# Nanobody design against a putative pterin-4-alpha-carbinolamine dehydratase

Target, a putative pterin-4-alpha-carbinolamine dehydratase: MSGILAPEELTEALKRLPGWSGDGEGIERTAELPGFATAIAVVDRVAAIAEQLDHHPDIDIRWRTLTFRCSTHSAGGVTARDLDLAARIEEVLAGVS

Starting nanobody, numbered like the target by simple position along the chain: EVQLVESGGGTVQPGGSLRLSCEVSGTDFSSNPVGWDRQAPGKQRELVATIFGSSTTYYADSVKGRFAISRDKDKNTVYLEMNNLKPEDTAVYYCDVFELDLDDLSVTFSWGQGTQVTVSS

The two are predicted to dock like this:
Amino acid sequence: MSGILAPEELTEALKRLPGWSGDGEGIERTAELPGFATAIAVVDRVAAIAEQLDHHPDIDIRWRTLTFRCSTHSAGGVTARDLDLAARIEEVLAGVS
Amino acid sequence: EVQLVESGGGTVQPGGSLRLSCEVSGTDFSSNPVGWDRQAPGKQRELVATIFGSSTTYYADSVKGRFAISRDKDKNTVYLEMNNLKPEDTAVYYCDVFELDLDDLSVTFSWGQGTQVTVSS
């Protein structure tokens, strides 16, 4: 039982997640927001989602630029949970633009 | 078992329009990515359009501005509005779903049987 996406599965998934890139060890998304307050609001919304999913991204905050990195450490790579979280992050980002 | 049933294909002249429909059953329609692929004779299958989440959409460059994807969660149906059709749009169009199983962490990619779109004068 592999939860980890095969390379071809990850390639197909990333085609459907514009702005996300990476490999079997992790996927990431960088976004520049209109300002710092907006960036923090996005982080807060993503945090609430991550708690609901019990699955959390790494979040890098540099002023108004955010980088989200998703991986399933217990599985040793990128799984369906990372793709679900990435989709939810995209919904939050779409909601602030 | 996921089932995908496409409809709405046909033959039109260049510049014409078609609306494709796909009924999806056997999966959580509201959270899984859904979209359309196409395969022309002698060519590789290519992604045409996809919906990720509630409102995030992507289009292949070759169809951007001419095609529009949408879905109706109440009817478990995804649509592809195709306008200003060109001969190079001739292909079998497949509805697809990228199923995420959050319990076993796996993914499954499924296509329907396809619907033929032919653009010819």
């Amino acid at each position: 039982m592999s939860g980890i996406l095969a390379p071809e599965e990850l390639t197909e998934a990333l085609k459907r997640l514009p702005g996300w890139s990476g490999d079997g060890e992790g996927i990431e998304r960088t976004a520049e927001l209109p300002g710092f307050a907006t960036a923090i609001a996005v982080v807060d919304r993503v945090a609430a989602i991550a708690e609901q999913l019990d699955h959390h991204p790494d979040i890098d905050i540099r002023w108004r630029t955010l980088t989200f990195r998703c991986s399933t450490h217990s599985a040793g790579g990128v799984t369906a949970r990372d793709l679900d979280l990435a989709a939810r992050i995209e919904e939050v980002l779409a909601g602030v633009s | 078992e996921v089932q995908l049933v496409e409809s709405g294909g046909g033959t039109v002249q260049p510049g014409g329009s078609l609306r494709l429909s796909c009924e999806v059953s056997g999966t959580d329609f509201s959270s899984n990515p859904v979209g359309w692929d196409r395969q022309a004779p002698g060519k590789q299958r290519e992604l045409v359009a996809t919906i990720f989440g509630s409102s995030t959409t992507y289009y292949a460059d070759s169809v951007k501005g001419r095609f529009a994807i949408s879905r109706d969660k109440d009817k478990n149906t995804v649509y592809l509005e195709m306008n200003n059709l060109k001969p190079e749009d001739t292909a079998v169009y497949y509805c697809d779903v990228f199923e995420l199983d959050l319990d076993d962490l796996s993914v499954t990619f499924s296509w329907g049987q396809g619907t033929q779109v032919t653009v010819s004068s």

Every structure, contact and change in binding described here is computed, and none has been tested in the laboratory.

## 1. G53->N

The first substitution is in CDR2 of the binder, where G53 sits at the margin of the interface and only grazes the target's E91. Asparagine adds a polar side chain to a position that has none.

The design is predicted to bind more weakly than the parent sequence, which stays unchanged. N53 finds no lasting partner on the target. Nearby, S54 gains contact with E91 and F109 reaches E9 and E12, while L47 loses K15. These shifts don't clearly explain the loss; one possibility is that the loop tolerates added bulk poorly here.

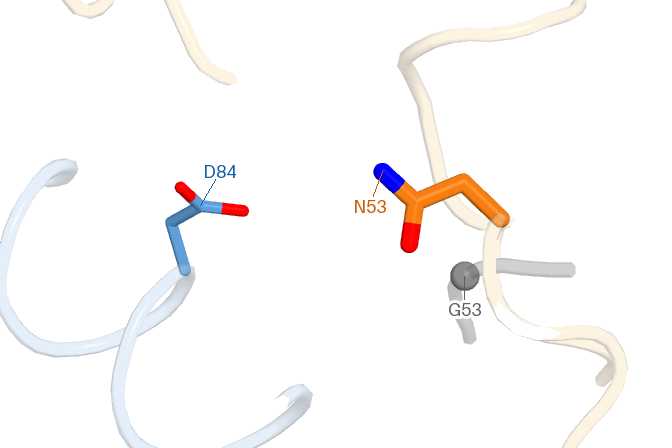
G53->N with the old binder laid onto the new pose: old side chain gray, new one orange, and the target's D84 blue. Dashes in these pictures mark polar contacts in a single prediction; the text follows the consensus of the predictions, so the two can differ.

## 2. F52->D

F52, also in CDR2, lies against the target's R16, L17 and A87. The substitution exchanges its large aromatic ring for a short, negatively charged side chain.

A large loss is predicted, and the parent sequence is kept. The model can't settle on a reliable placement for this binder, so there are no new contacts to interpret. The likely reason is the loss of a broad nonpolar surface beside L17 and A87. An acid could in principle attract R16, but that doesn't appear to compensate.

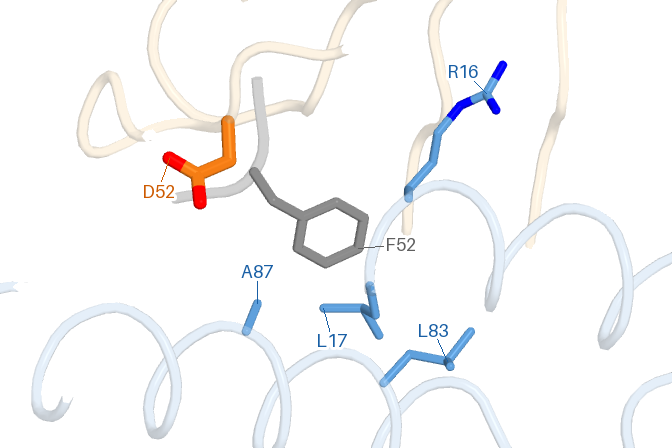
F52->D, with the target's R16, L17, L83 and A87 drawn.

## 3. L100->N

In CDR3, L100 rests against the target's L83 and D84. Asparagine is of similar size but ends in a polar amide.

Predicted affinity decreases, and the parent sequence carries on as before. N100 now touches A80 instead of L83 and D84. L102 loses its backbone hydrogen bond to R81, and L47 loses K15; F52 gains a contact with E90. A polar group is probably a poor substitute for leucine's nonpolar contact with L83.

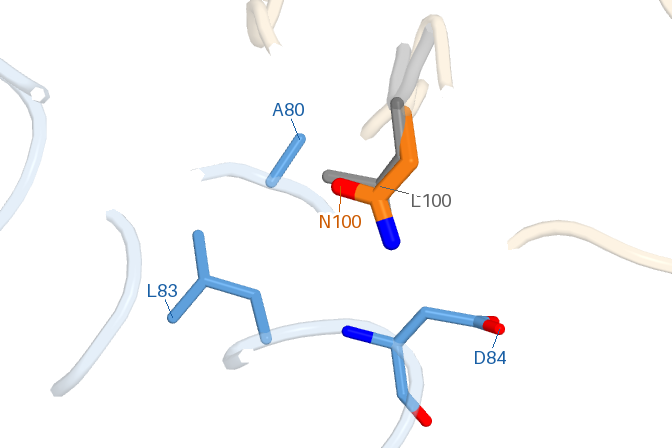
L100->N, with the target's A80, L83 and D84 drawn.

## 4. L105->V

L105 is a CDR3 residue with two roles. Its side chain touches the target's G3, T79 and R81, and its backbone is hydrogen-bonded to the backbone of A80. Valine keeps the nonpolar character but is shorter.

The design scores below the parent sequence and isn't carried forward. V105 still meets G3 and T79, but both the contact with R81 and the backbone hydrogen bond to A80 are gone. L47 also loses R16. The missing backbone bond is a plausible main cost, though the shorter side chain may contribute.

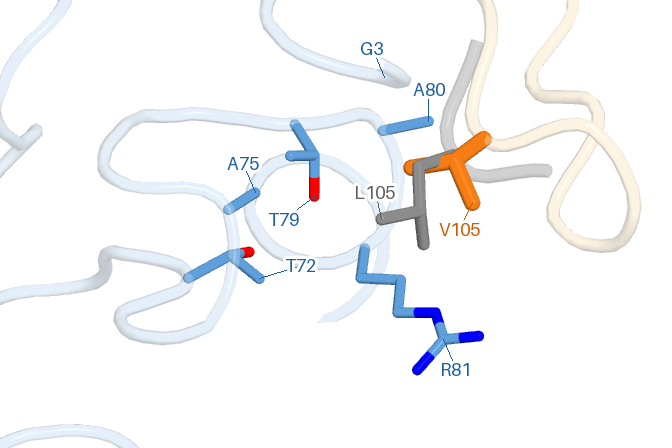
L105->V, with the target's G3, T72, A75, T79, A80 and R81 drawn.

## 5. Y58->S

Y58 stands at the end of CDR2, its ring against the target's P18. Serine removes the ring and leaves a small polar side chain.

This substitution is expected to help, by a plain margin, and the design becomes the new parent sequence. S58 still touches P18. Elsewhere, S31 forms a hydrogen bond to D84, P33 meets L17 and F52 reaches W20. In exchange, F98 loses L83, L105 loses G3 and V107 loses E9. The smaller side chain may let the binder settle into a position that favors the CDR1 contacts and F52.

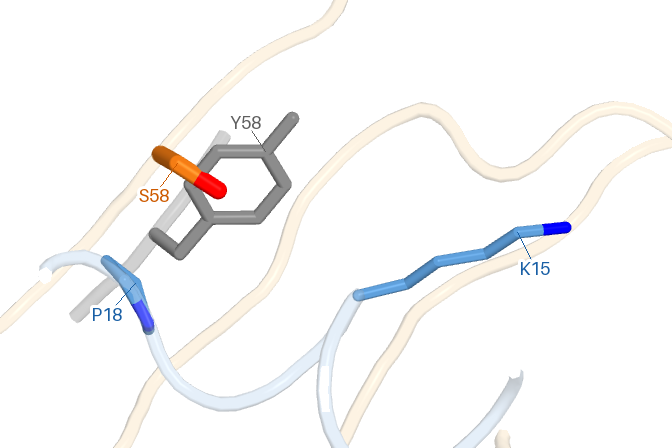
Y58->S, with the target's K15 and P18 drawn.

## 6. V107->I

V107 is near the end of CDR3, in nonpolar contact with the target's L5, A80 and L83. Isoleucine is equally nonpolar and one carbon larger.

The prediction is a loss, so V107 stays in the parent sequence. I107 keeps L5 and L83 and adds E9, but gives up A80. L105 regains G3, and F109 touches E12 and A13. Against that, S31 loses its hydrogen bond to D84, and F52 loses W20 and A86. The extra carbon may be slightly too bulky, shifting the binder at the expense of contacts farther away.

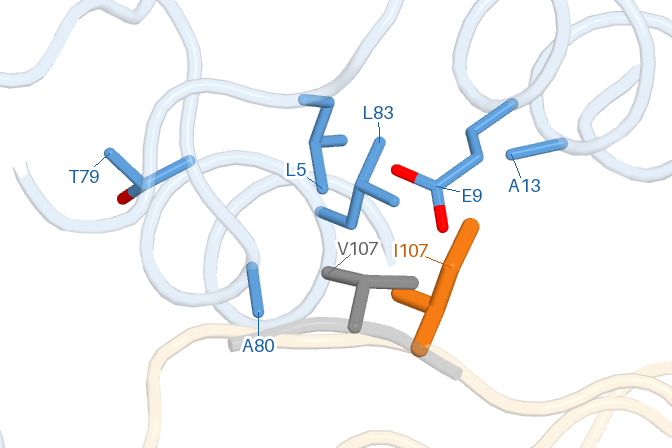
V107->I, with the target's L5, E9, A13, T79, A80 and L83 drawn.

## 7. L102->Y

L102, in the middle of CDR3, contacts the target's A80, R81 and D84. Tyrosine replaces it with a larger aromatic side chain that carries a hydroxyl group.

Predicted affinity decreases sharply, and the parent sequence is retained. Y102 touches L53 and D84 and forms a hydrogen bond to D84, but no longer meets A80 or R81. S31 loses its own bond to D84, P33 loses L17 and F52 loses W20. The ring is probably too large for leucine's place, and one new hydrogen bond doesn't seem to repay the disruption.

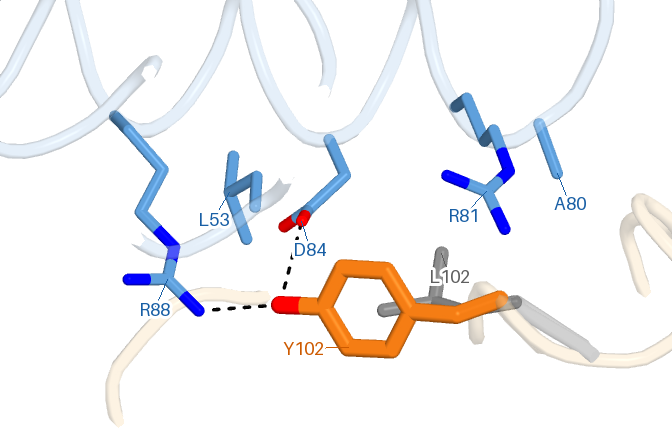
L102->Y, with the target's L53, A80, R81, D84 and R88 drawn.

## 8. L102->D

The same CDR3 leucine, still touching the target's A80, R81 and D84, is now exchanged for aspartate, which is smaller and negatively charged.

This design is predicted to bind far more weakly than the parent sequence, which remains in place. The model gives no dependable position for the binder, so the new side chain's surroundings can't be read. Losing the nonpolar side chain is one likely cause, and placing a negative charge near D84 is another. R81's positive charge doesn't appear to rescue it.

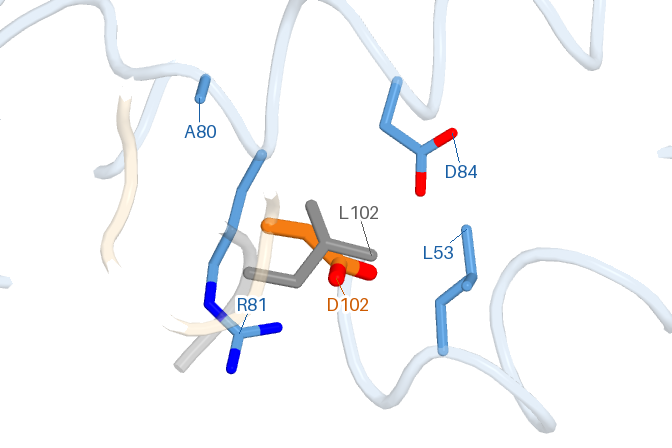
L102->D, with the target's L53, A80, R81 and D84 drawn.

## 9. D96->G

D96 opens the CDR3 contact surface with a salt bridge to the target's R16. Glycine takes away both the charge and the side chain.

The substitution is expected to hurt badly, and D96 is kept. G96 has no lasting contact with the target. The binder's framework residue D37 now comes close to E12, a like charge, while S31 loses D84, P33 loses L17 and L47 loses K15. F98 gains L83 and F109 gains E12. The simplest explanation is that R16 loses an important ionic partner.

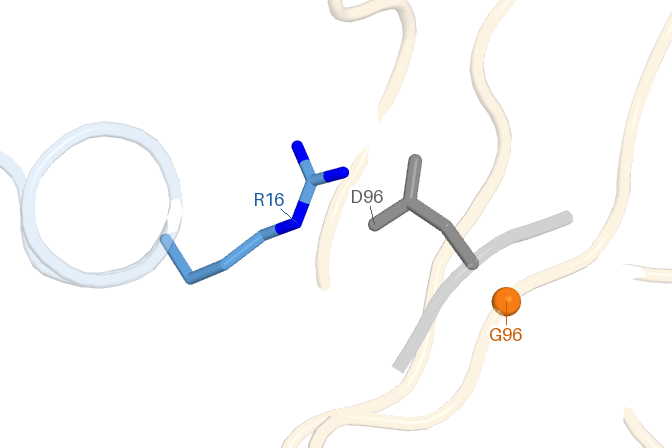
D96->G, with the target's R16 drawn.

## 10. P33->T

P33 belongs to CDR1 and touches the target's L17. Threonine is similar in size but carries a hydroxyl group.

The design is predicted to bind more weakly, and the parent sequence stands. T33 makes no steady contact. The hydrogen bond between S31 and D84 disappears, T50 loses R16 and F52 loses W20, although F98 regains L83, L105 regains G3 and V107 regains E9. Threonine's greater polarity may suit the neighborhood of L17 less well than proline's nonpolar ring.

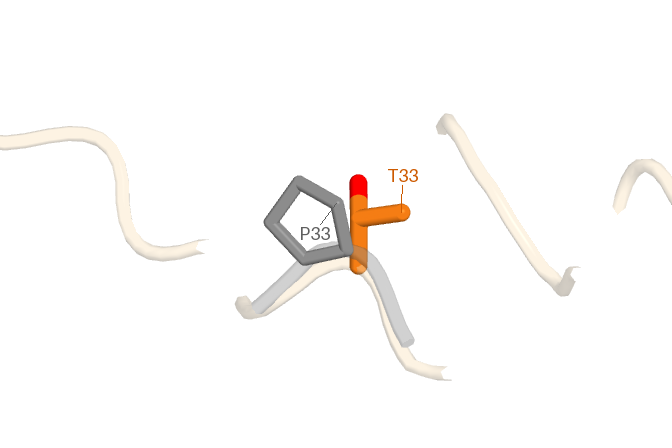
P33->T with the old binder laid onto the new pose; no target residue is close enough to be drawn.

## 11. L105->G

In the current parent sequence, L105 touches the target's T79 and R81 and keeps its backbone hydrogen bond with the backbone of A80. Glycine removes the side chain altogether.

Here there is a plain predicted gain, and the design becomes the new parent sequence. G105 loses the side-chain contacts but retains the backbone bond to A80. P33 gains R16, while L102 loses R81. Valine at this position lost that backbone bond and fared worse, so the pairing may matter more than the side chain.

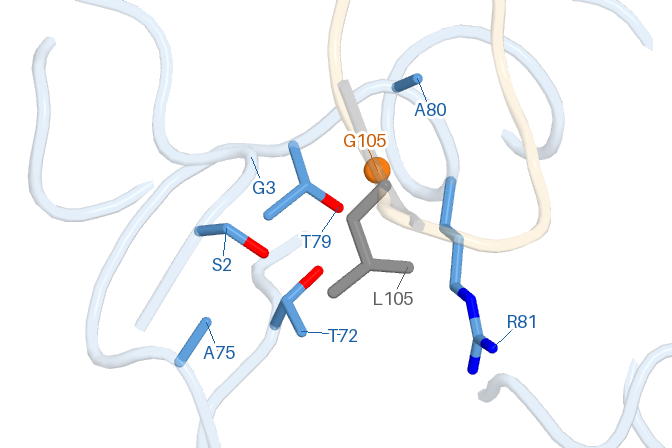
L105->G, with the target's S2, G3, T72, A75, T79, A80 and R81 drawn.

## 12. S31->L, G35->N and L100->Q

Three substitutions are made together. In CDR1, S31 touches and hydrogen-bonds to the target's D84, and G35 only brushes R16. In CDR3, L100 lies against A80, L83 and D84.

The combination is predicted to bind much more weakly, and none of it is carried forward. No trustworthy pose emerges, so the individual effects can't be separated. Leucine can't replace serine's hydrogen bond, and glutamine, like the asparagine tried earlier, puts a polar group where leucine meets L83. Either could contribute.

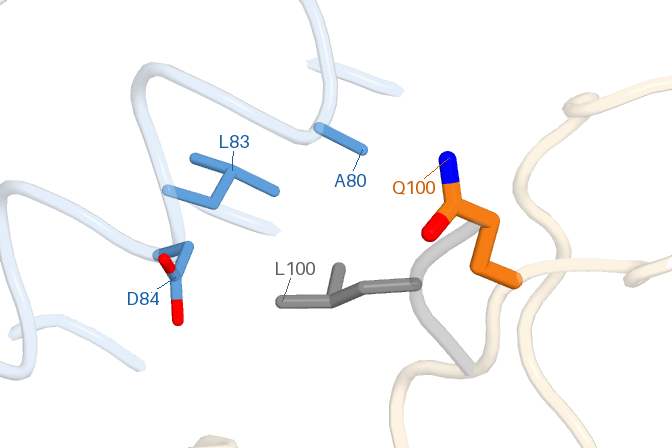
L100->Q, laid onto the earlier design's pose, with the target's A80, L83 and D84 drawn.

## 13. V107->I

This substitution is now made in the updated parent sequence, where the CDR3 residue V107 touches the target's L5 and A80.

A large predicted loss follows, and valine is retained. I107 actually touches more of the target: L5, E9, A80 and L83. F109 also gains E12. But S31 loses all contact with D84, including the hydrogen bond, and F52 loses W20. As before, the larger side chain may improve its own surroundings while pulling other parts of the binder out of place.

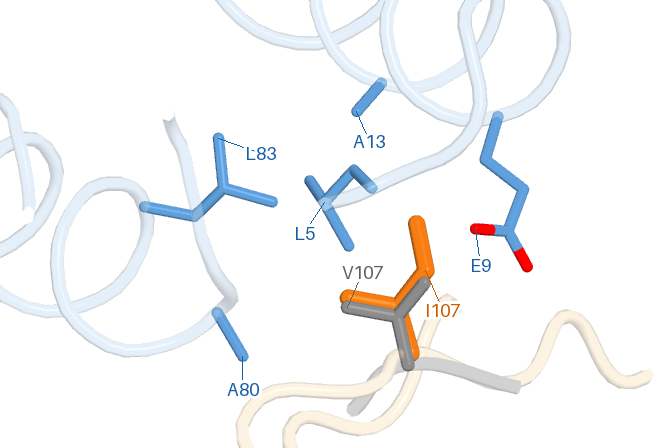
V107->I, with the target's L5, E9, A13, A80 and L83 drawn.

## 14. I51->T, D96->S and S106->R

I51 in CDR2 lies at the fringe of the target's R16. D96 in CDR3 holds its salt bridge to R16, and S106, also in CDR3, skims G3 and A80.

Together these substitutions score far below the parent sequence, which is kept. T51 has no steady contact, S96 only grazes R16, and R106 remains marginal to G3 and A80. S31 loses D84 and P33 loses R16; F98 gains L83 and V107 gains E9. Loss of the negative charge at position 96 is a likely contributor, but this design doesn't isolate it.

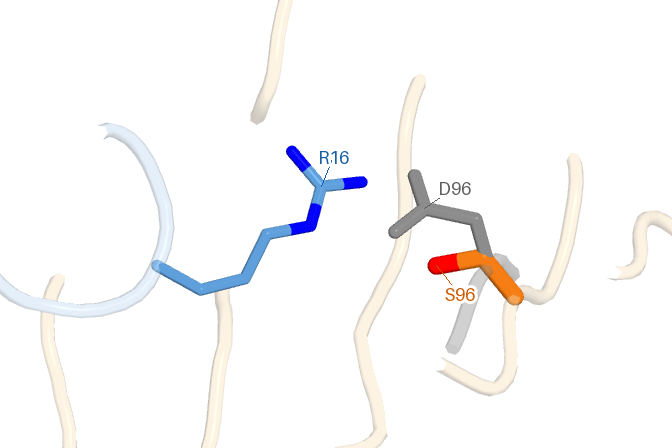
D96->S, with the target's R16 drawn.

## 15. D101->N

D101 is a CDR3 residue that comes only marginally near the target's A80. Asparagine keeps almost the same shape but removes the negative charge.

Predicted affinity is essentially unchanged, and the parent sequence keeps D101. N101 has the same slight contact with A80, and no other contact changes. With no close charged partner on the target, the side chain's charge probably has little influence here.

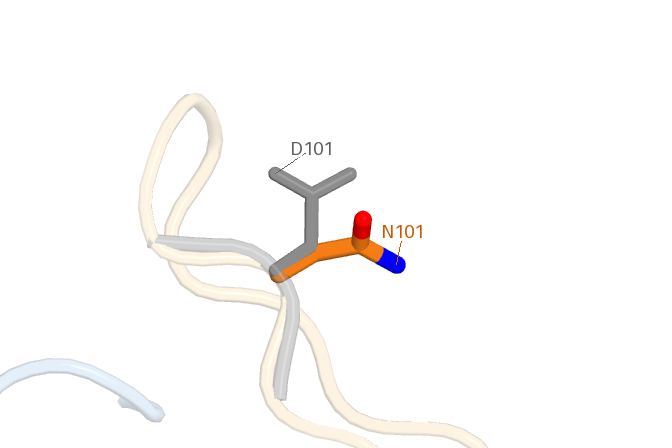
D101->N; no target residue is close enough to be drawn.

## 16. S31->D, F52->G and D96->N

The three positions all touch the target. S31 in CDR1 hydrogen-bonds to D84, F52 in CDR2 covers L17, P18, W20, A86, A87 and E90, and D96 in CDR3 forms a salt bridge with R16.

The combined design is predicted to bind far more weakly, so the parent sequence is unchanged. The model doesn't place it reliably. Possible causes are a negative charge facing D84, the loss of the aromatic ring and the loss of the charge paired with R16, but their shares can't be told apart.

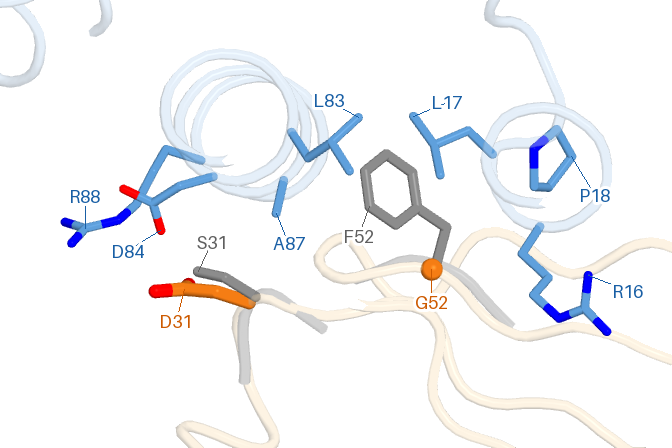
F52->G and S31->D, laid onto the earlier design's pose, with the target's R16, L17, P18, L83, D84, A87 and R88 drawn.

## 17. V34->M, S55->R and D104->T

These three residues lie at the edge of the interface. V34 in CDR1 is marginal to the target's R16, S55 in CDR2 to A94, and D104 in CDR3 to S2 and G3.

The design scores plainly above the parent sequence, and all three substitutions are carried forward. M34 and T104 keep the same slight contacts, R55 moves near E91, and F52 loses P18. Arginine's positive charge near E91 may help, but the contacts don't settle which substitution matters.

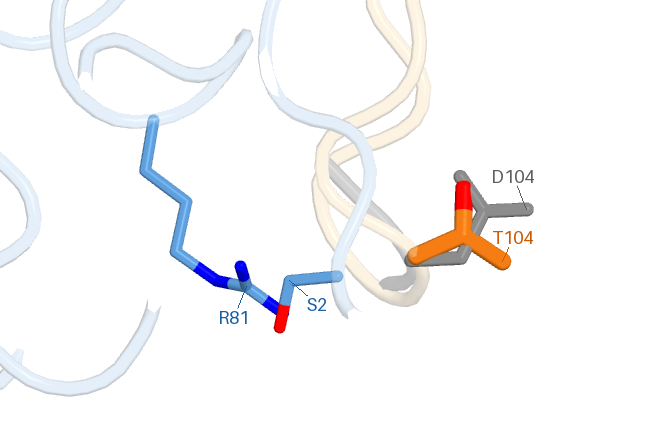
D104->T, with the target's S2 and R81 drawn.

## The best design

The best design is the one that combines Y58->S, L105->G, V34->M, S55->R and D104->T. It is predicted to bind far more tightly than the starting nanobody, with a confidently modeled interface.

Best design: EVQLVESGGGTVQPGGSLRLSCEVSGTDFSSNPMGWDRQAPGKQRELVATIFGSRTTSYADSVKGRFAISRDKDKNTVYLEMNNLKPEDTAVYYCDVFELDLDTGSVTFSWGQGTQVTVSS

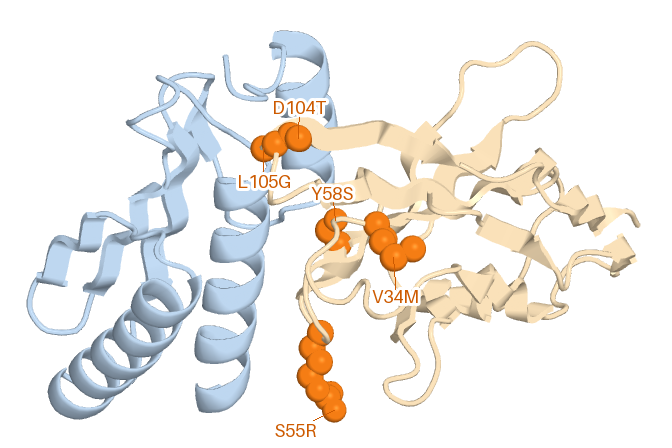
The whole complex, target pale blue and binder pale orange, with the side chains that differ from the start shown as orange spheres.

## What this target wants from a binder

The predictions favor a negative charge facing the target's R16. D96 supplies it, with D37 as a second ionic partner; removing D96's charge alone is costly, and both combinations that remove it also fare badly.

They also favor nonpolar side chains along the target's helices. F52 should stay large and aromatic: aspartate fails there alone, and glycine fails within a combination. L102 should stay leucine, since neither a larger tyrosine nor a charged aspartate serves. L100 is better nonpolar than as asparagine, and glutamine appears only in a failed combination. V107 favors valine over isoleucine in both backgrounds, and P33 is preferred to threonine.

Elsewhere, less is more. Serine at position 58 is favored over tyrosine, and glycine at 105 over leucine, provided the backbone bond to A80 survives. At S31, the small side chain's hydrogen bond to D84 looks worth keeping, though its replacements were tested only in combinations. Position 101 tolerates loss of its charge, while G53 is better left small than changed to asparagine.

At the rim, M34, R55 and T104 are favored as a set, with no evidence for any one alone. The main things to avoid are polar or charged replacements in the nonpolar contacts, extra bulk at 102 or 107, and loss of the acid that meets R16.